Q: The target is nucleoid-associated protein Hsw_2689 from Bacteroidota, possibly just one domain of it.

Target sequence: MFDIMGMMGKMKDLQEKMKQAQDQLQHLTVTAESGGGLVRATANGQRRLLRLEIDETLLQPQDRDMLADLVVAAVNKVMEEAGDKAKEEIKNKTAGLIPNIPGLDLGGFGL

Starting minibinder: SKKEKEKERGEKIILYVLVAIDLIKYYSEQYPDDKEKVIKKVNKVIDQIEKLIETADEKTRKILNAAIDNLQDFKKTKKFDFDELIKVIEEQ

Predicted structure:
């Protein structure tokens, strides 16, 4: 007879850890730069852009296209890094709760 | 014993499938408007369950088939009947 009470307990632990980890992602912040620091972007683990810091020297009309390129670069970089940090946080919080079956994984459920 | 090892393997497989179902529910709730991505994840889990069925004992296989039925219904209704799956597990 399967230990359904034990399985349901492990499932509840996972659900609680997942919820806690997801709530904590809003407090996880990541910063990335472009243009050697001329543009800095800050996002949280829920992939919300929180801040964009632009060096004053880029605020000239002739630098419009360069500014746009550097903003896109910084934002894309910070979103990638925020996603990676979020996945790591979820993995750490759920470590040991997912059975290891050779040849199968749940990595497709990256957040 | 051989029976205890089969039970332990079955429980490991069932827990893995329950975790996968729970993750699908979580993602569906987080992204309610992205039905195509959710369906792709469901199909991937179904494929994994089908591989597990190939080597599962009879009791585990019955549970895995019930899990597949639940997931196929979820693709149509967007709702899991988790209580029905638990009932099938308890009957084994």
């Amino acid at each position: 007879m399967f230990d359904i009470m034990g399985m349901m307990g492990k499932m509840k632990d996972l659900q609680e850890k997942m919820k806690q980890a997801q709530d904590q992602l809003q407090h996880l912040t990541v910063t990335a730069e472009s243009g050697g620091g001329l543009v800095r972007a800050t996002a949280n683990g829920q992939r919300r852009l929180l801040r964009l810091e632009i060096d004053e020297t880029l605020l000239q009309p002739q630098d419009r296209d360069m500014l746009a390129d550097l903003v896109v670069a910084a934002v894309n970089k910070v979103m990638e890094e925020a996603g990676d940090k979020a996945k790591e946080e979820i993995k750490n919080k759920t470590a040991g709760l997912i059975p290891n079956i050779p040849g199968l994984d749940l990595g497709g459920f990256g957040l | 014993s051989k029976k205890e090892k089969e039970k332990e393997r079955g429980e490991k497989i069932i827990l893995y499938v329950l975790v996968a179902i729970d993750l699908i529910k979580y993602y569906s709730e987080q992204y309610p408007d992205d039905k195509e991505k959710v369906i792709k994840k469901v199909n991937k889990v179904i494929d994994q369950i089908e591989k597990l069925i190939e080597t599962a004992d009879e009791k585990t296989r019955k549970i895995l088939n019930a899990a597949i039925d639940n997931l196929q219904d979820f693709k149509k209704t967007k709702k899991f009947d988790f209580d029905e799956l638990i009932k099938v597990i308890e009957e084994q």

A: Every structure and binding outcome here comes from computation, and none has been measured.

Q: Does the binder mutant p.Tyr16Leu/p.Leu23Ile/p.Gln30Ser/p.Lys59Tyr reduce binding to the target?

A: Yes, predicted binding falls sharply. In the starting design, Tyr16 on helix 1 lies against the target's Pro99, Ile101, Leu104 and Leu106, Leu23 meets Leu106 and Phe109, and Lys59 on helix 3 touches Phe2. Gln30 has no steady partner. The mutant has no reliable modelled placement, so no single substitution can be blamed.

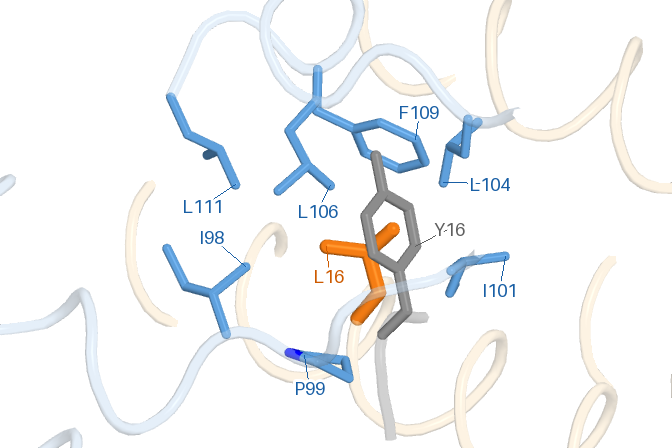
The binder's p.Tyr16Leu is shown near target Pro99, Ile101, Leu104 and Leu106, with the old side chain gray, the new one orange and target residues blue. Throughout, dashed lines are the polar contacts of just the one model drawn; only those that persist from model to model count as bonds in the text.

Q: Would p.Ile63Val/p.Ile86Tyr be preferred over the starting design?

A: Yes, it is predicted to bind better and becomes the best design so far. Val63 on helix 3 only grazes the target's Phe2, while Tyr86 on helix 4 keeps isoleucine's contacts with target Ile4 and Met8. Elsewhere, binder Gln30 gains a hydrogen bond to target Gln22. The ring may cover Ile4 and Met8 more fully, but neither substitution is tested alone.

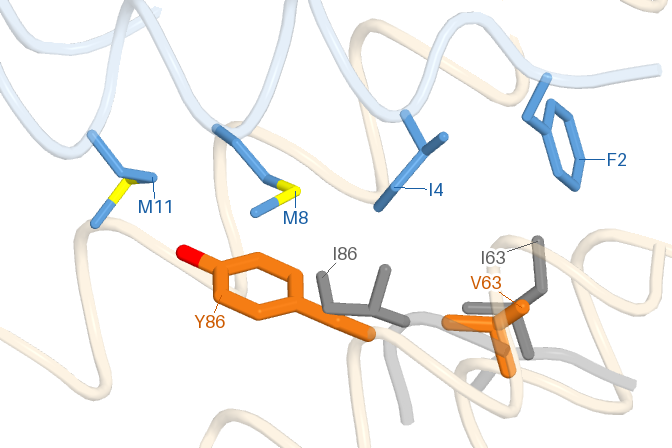
Binder substitutions p.Ile63Val/p.Ile86Tyr are shown with target Phe2, Ile4 and Met8.

Q: How does p.Asp22Glu/p.Leu23Phe stack up against the best design so far?

A: Roughly level in the predictions, so it is not kept. On helix 1, the longer Glu22 retains the hydrogen bond to target Gln15 and also reaches Leu14. Phe23 stays on target Met18 and exchanges Leu111 for Ile98 and Phe109. Losses elsewhere, including binder Ala20's contact with target Leu106, may offset the gains.

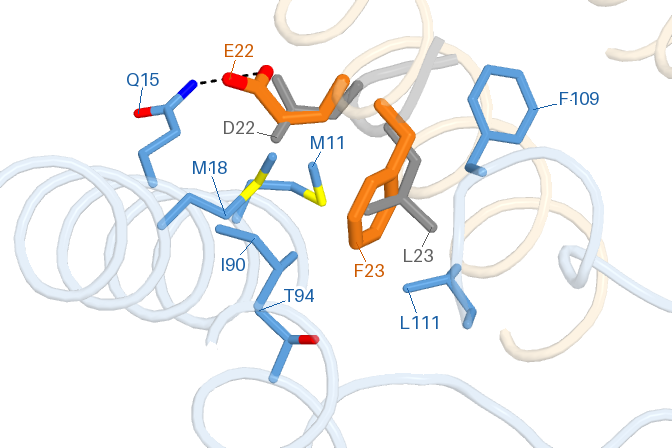
Binder substitutions p.Asp22Glu/p.Leu23Phe appear beside target Gln15, Met18 and Phe109.

Q: Does p.Glu11Ile/p.Tyr16Trp/p.Gln30His/p.Lys41Tyr weaken binding?

A: Yes, predicted binding is far poorer, with no dependable placement. Before the change, Glu11, Tyr16 and Lys41 (on helix 2) hydrogen-bond to the target backbone at Asp3, Asp105 and Gly110, respectively, and Gln30 bonds to target Gln22. Isoleucine's side chain cannot make such a bond, and tryptophan may be too bulky, but the cause is unresolved.

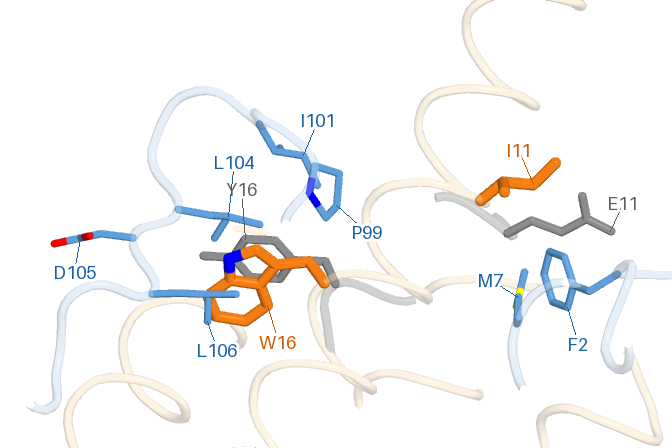
Binder substitutions p.Glu11Ile/p.Tyr16Trp are drawn with target Phe2, Met7, Pro99 and Asp105.

Q: Would p.Lys12Arg/p.Val19Ile/p.Ala20Phe/p.Tyr31Arg be the better choice for engaging the target?

A: No, the best design so far is predicted to bind much better. Its Lys12 bonds to the backbone of target Asn100, Val19 touches Leu14, Ala20 touches Leu106, and Tyr31, in a loop, rests on Arg47 and Phe109. The mutant cannot be placed with confidence. Phe20 might crowd the interface, and Arg31 might repel the target's Arg47.

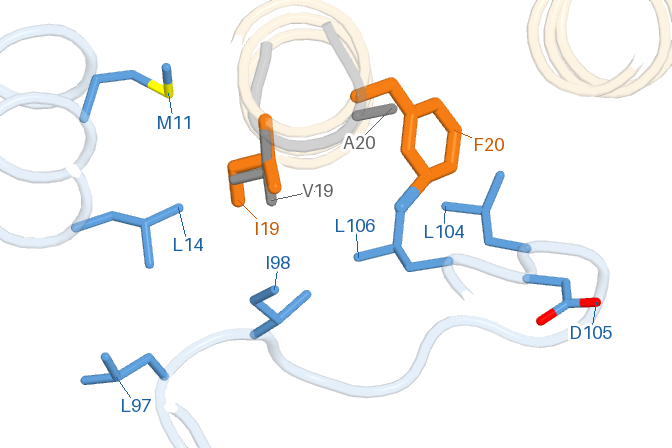
Binder substitutions p.Val19Ile/p.Ala20Phe are shown near target Leu14 and Leu106.

Q: Where does p.Leu15Ile/p.Ala20Leu stand against the best design so far?

A: Far behind in predicted binding. In the middle of helix 1, Ile15 keeps target Lys10 and Met11 but swaps Pro99 for Met7, and Leu20 meets Phe109 instead of Leu106. Binder Lys12 and Tyr16 lose their hydrogen bonds to the target backbone. Extra bulk at position 20 may displace the target's tail, though the altered branching at 15 could also matter.

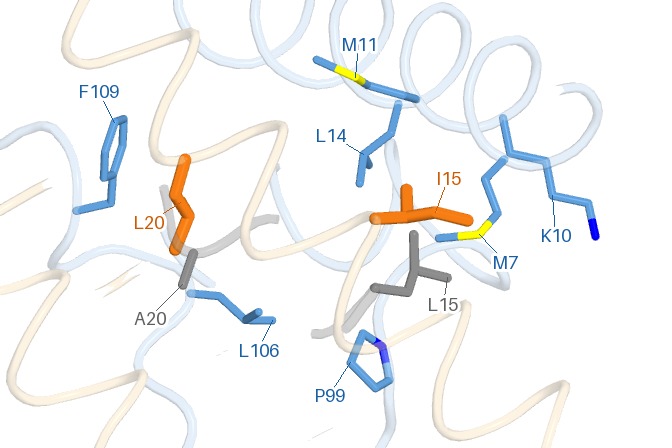
Binder substitutions p.Leu15Ile/p.Ala20Leu appear with target Met11, Pro99, Leu106 and Phe109.

Q: Does p.Lys12Gly/p.Ile14Val/p.Leu23Asn/p.Gln30Lys reduce binding?

A: Yes, the predicted loss is large, and the binder shifts position. Gly12 loses the bond to target Asn100, and Lys30 those to Gln22 and Arg47, while Val14 keeps Phe2 and Met7. Asn23 leaves target Met18 and bonds to the backbone of Phe109. Losing hydrophobic cover at 23 and introducing a helix-loosening glycine are both plausible costs.

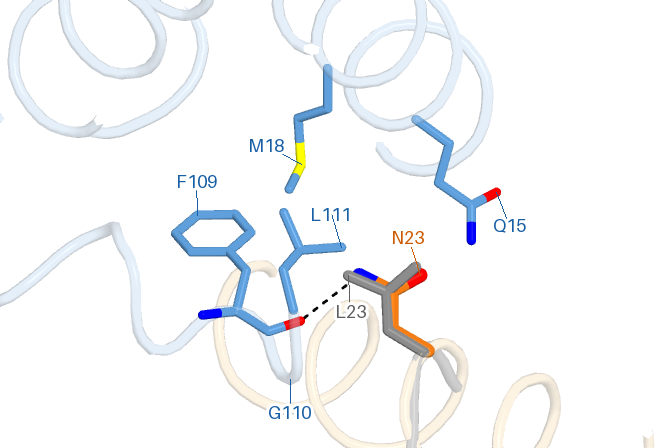
The binder's p.Leu23Asn is shown near target Met18, Phe109 and Leu111, with the old binder laid onto the new pose.

Q: Would p.Tyr16Phe/p.Asp22Glu/p.Leu23Phe/p.Glu90Asp be preferred over the best design so far?

A: Yes, it binds better in the predictions, and all four substitutions carry forward. Phe16 loses the hydroxyl and the bond to target Asp105 but keeps its hydrophobic partners. Glu22 adds target Leu14, and Asp90 on helix 4 sits closer to Ile4. Phe23 now nestles among target Met18, Ile90, Thr94, Ile98, Leu106, Phe109 and Leu111, a largely nonpolar pocket suited to a ring. The changes at 22 and 23 were level by themselves, so the gain seems to need Phe16, Asp90 or both.

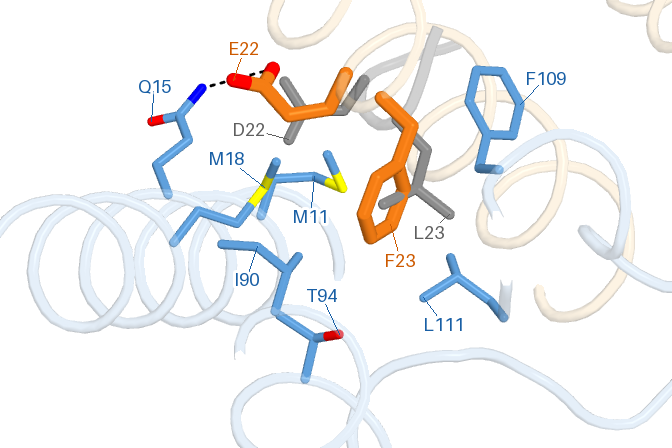
Binder substitutions p.Asp22Glu/p.Leu23Phe are drawn with target Gln15, Met18, Ile90 and Phe109.

Q: How does p.Glu11Pro/p.Gln30Asn compare with that design?

A: It falls behind in predicted binding and is dropped. Pro11 keeps target Phe2 but loses Met7 and the bond to Asp3, and nearby binder Lys7 lets go of target Met1 and Phe2. Proline probably distorts helix 1. The shorter Asn30 touches target Gln22 without a hydrogen bond.

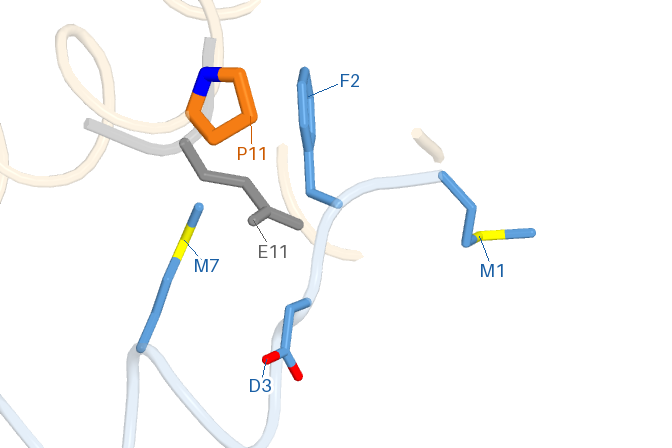
The binder's p.Glu11Pro is shown beside target Met1, Phe2, Asp3 and Met7.

Q: Does p.Leu15Phe/p.Phe23Thr/p.Tyr26Met/p.Tyr31Glu lower binding?

A: Yes, predicted binding is weaker. Phe15 keeps leucine's partners, but Thr23 retains only target Leu111, and Met26 loses target Ile90 and the hydrogen bond to Gln22. Glu31 forms a salt bridge with target Arg47, which may be too little to make up for the pocket emptied at 23.

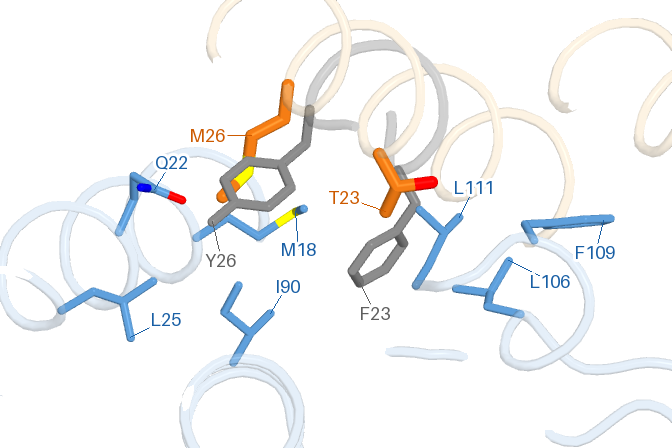
Binder substitutions p.Phe23Thr/p.Tyr26Met appear with target Met18, Gln22, Ile90 and Leu111.

Q: Would p.Leu15Val/p.Glu22Phe be favored over the best design so far?

A: No, neither is predicted to bind better, so nothing changes. Val15 keeps target Lys10 and Pro99 but loses Met11. Phe22 gives up the bond to target Gln15, yet still covers Met11 and Leu14 and adds Met18. Nonpolar contact along this target helix may compensate for the missing bond.

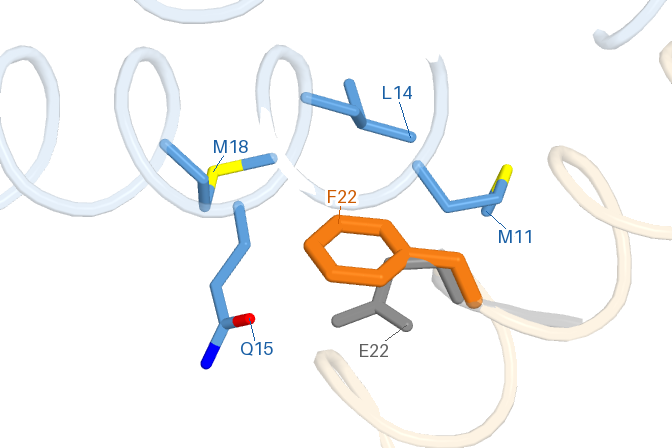
The binder's p.Glu22Phe is drawn with target Met11, Leu14, Gln15 and Met18.

Q: How does p.Phe16Leu/p.Tyr26Asn stack up?

A: Ahead in predicted binding, making it the best design so far. Leu16 keeps target Pro99, Ile101, Leu104 and Leu106 and trades Asp105 for Phe109, which binder Ala20 now touches too. Asn26 retains only target Met18. The flexible leucine may let the hydrophobic tail settle closer, although the two substitutions cannot be separated. Leu16 was also in the first mutant, so its effect there probably depended on its companions or background.

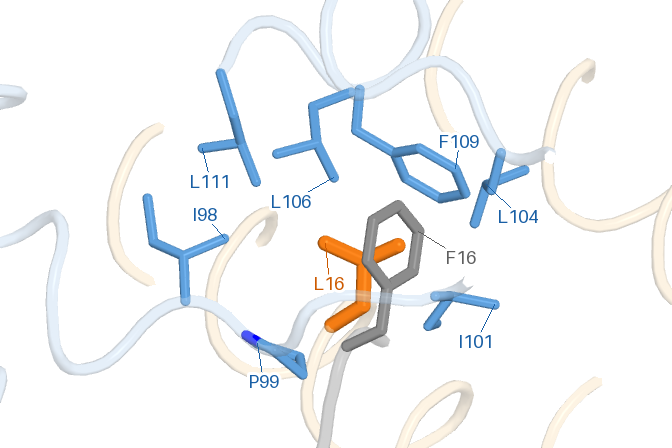
The binder's p.Phe16Leu is shown among target Pro99, Ile101, Leu104, Leu106 and Phe109.

Q: Does p.Leu18Ile/p.Glu22Gln reduce binding?

A: No, predicted binding holds, and the best design so far stays. Ile18 touches target Met11 just as leucine does. Gln22 preserves glutamate's contacts, including the bond to target Gln15, and adds Met18. A negative charge therefore seems unnecessary at binder position 22.

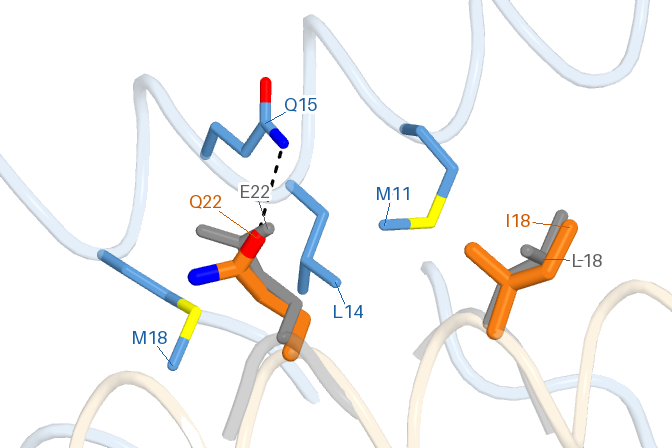
Binder substitutions p.Leu18Ile/p.Glu22Gln appear beside target Met11, Leu14, Gln15 and Met18.

Q: Would p.Lys12Leu/p.Gln30His be preferred for engaging the target?

A: No, the predictions put the two about even, and it is not adopted. Leu12 keeps target Ile101 but loses Pro99. His30 touches target Gln22 but lacks the hydrogen bonds to it and to Arg47. Those bonds, at the end of helix 1, appear dispensable here.

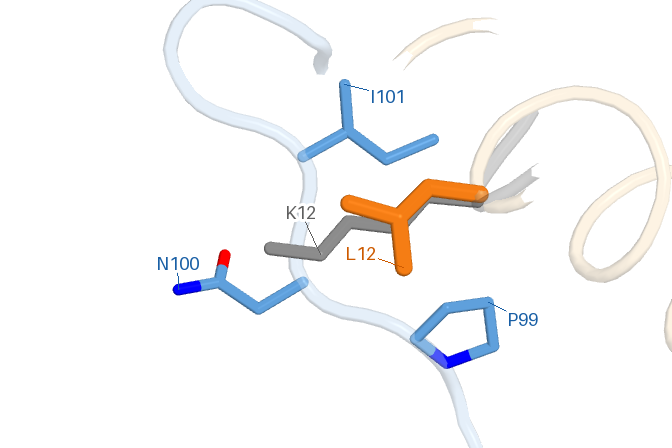
The binder's p.Lys12Leu is drawn near target Pro99, Asn100 and Ile101.

Q: How does p.Ala20Met/p.Thr60Phe fare against the best design so far?

A: Far behind in predicted binding. Met20 reaches target Leu111 as well as Phe109, but binder Val19 loses Leu111 and Leu16 loses Leu104. On helix 3, Thr60 brushes target Phe2, whereas Phe60 finds no lasting partner. Every mutant that enlarges Ala20 fares much worse, which suggests that the target's tail needs that room, although each carries other substitutions.

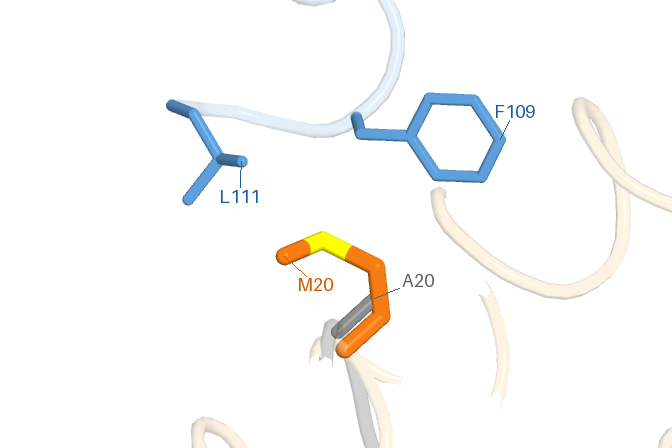
The binder's p.Ala20Met is shown with target Phe109 and Leu111.

Q: Does p.Val19Leu/p.Glu22Asp/p.Leu52Thr/p.Asp90Asn weaken binding?

A: Yes, greatly, according to the predictions. Leu19 swaps target Leu111 for Met11, Asp22 no longer reaches Leu14, Thr52 on helix 2 loses Phe109, and Asn90 only skims Met1 and Ile4. Binder Leu16 also comes off target Pro99 and Ile101. A looser hold on the tail is a plausible explanation.

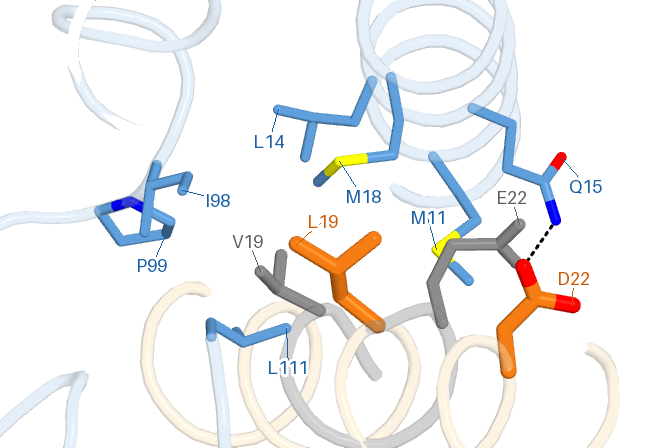
Binder substitutions p.Val19Leu/p.Glu22Asp are drawn with target Met11, Leu14, Gln15 and Leu111.

Q: Which design is best overall?

A: The one carrying p.Tyr16Leu/p.Asp22Glu/p.Leu23Phe/p.Tyr26Asn/p.Ile63Val/p.Ile86Tyr/p.Glu90Asp. It is predicted to bind far better than the start, with a confidently modelled interface.

Final sequence: SKKEKEKERGEKIILLVLVAIEFIKNYSEQYPDDKEKVIKKVNKVIDQIEKLIETADEKTRKVLNAAIDNLQDFKKTKKFDFDELYKVIDEQ

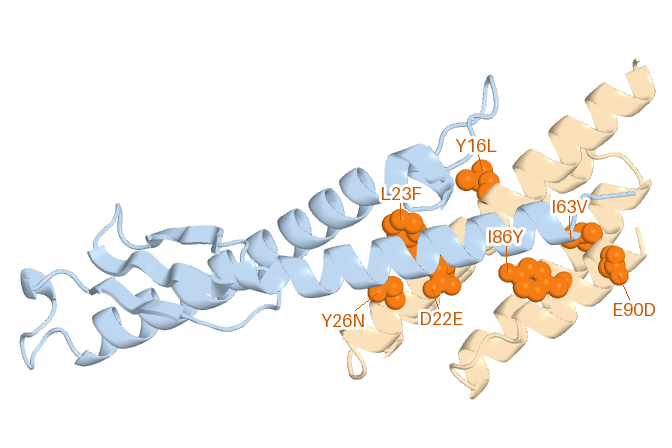
The whole final complex shows the target in pale blue, the binder in pale orange and side chains that differ from the start as orange spheres.

Q: What does this target want from a binder?

A: The predictions favor a largely hydrophobic face on helix 1, holding the target's first helix and its tail together. Binder Leu15 spans target Met11 and Pro99, Leu16 gathers the tail's nonpolar residues, and Phe23 covers Met18, Ile90 and Leu111. Val19 and Ala20 seem best kept small, with Leu52 supporting target Leu104 and Phe109. Near the start of the target chain, the favored design has Glu11 bonding to the Asp3 backbone, Ile14 on Phe2 and Met7, and Tyr86 on Ile4 and Met8.

Binder position 22 accepts glutamate, glutamine or phenylalanine, all long enough to reach target Leu14, and positions 12 and 30 tolerate some change. The predictions argue against bulk at 20, small polar residues at 23 or 52, and proline or glycine within helix 1, though each of these is seen only in combination with other substitutions.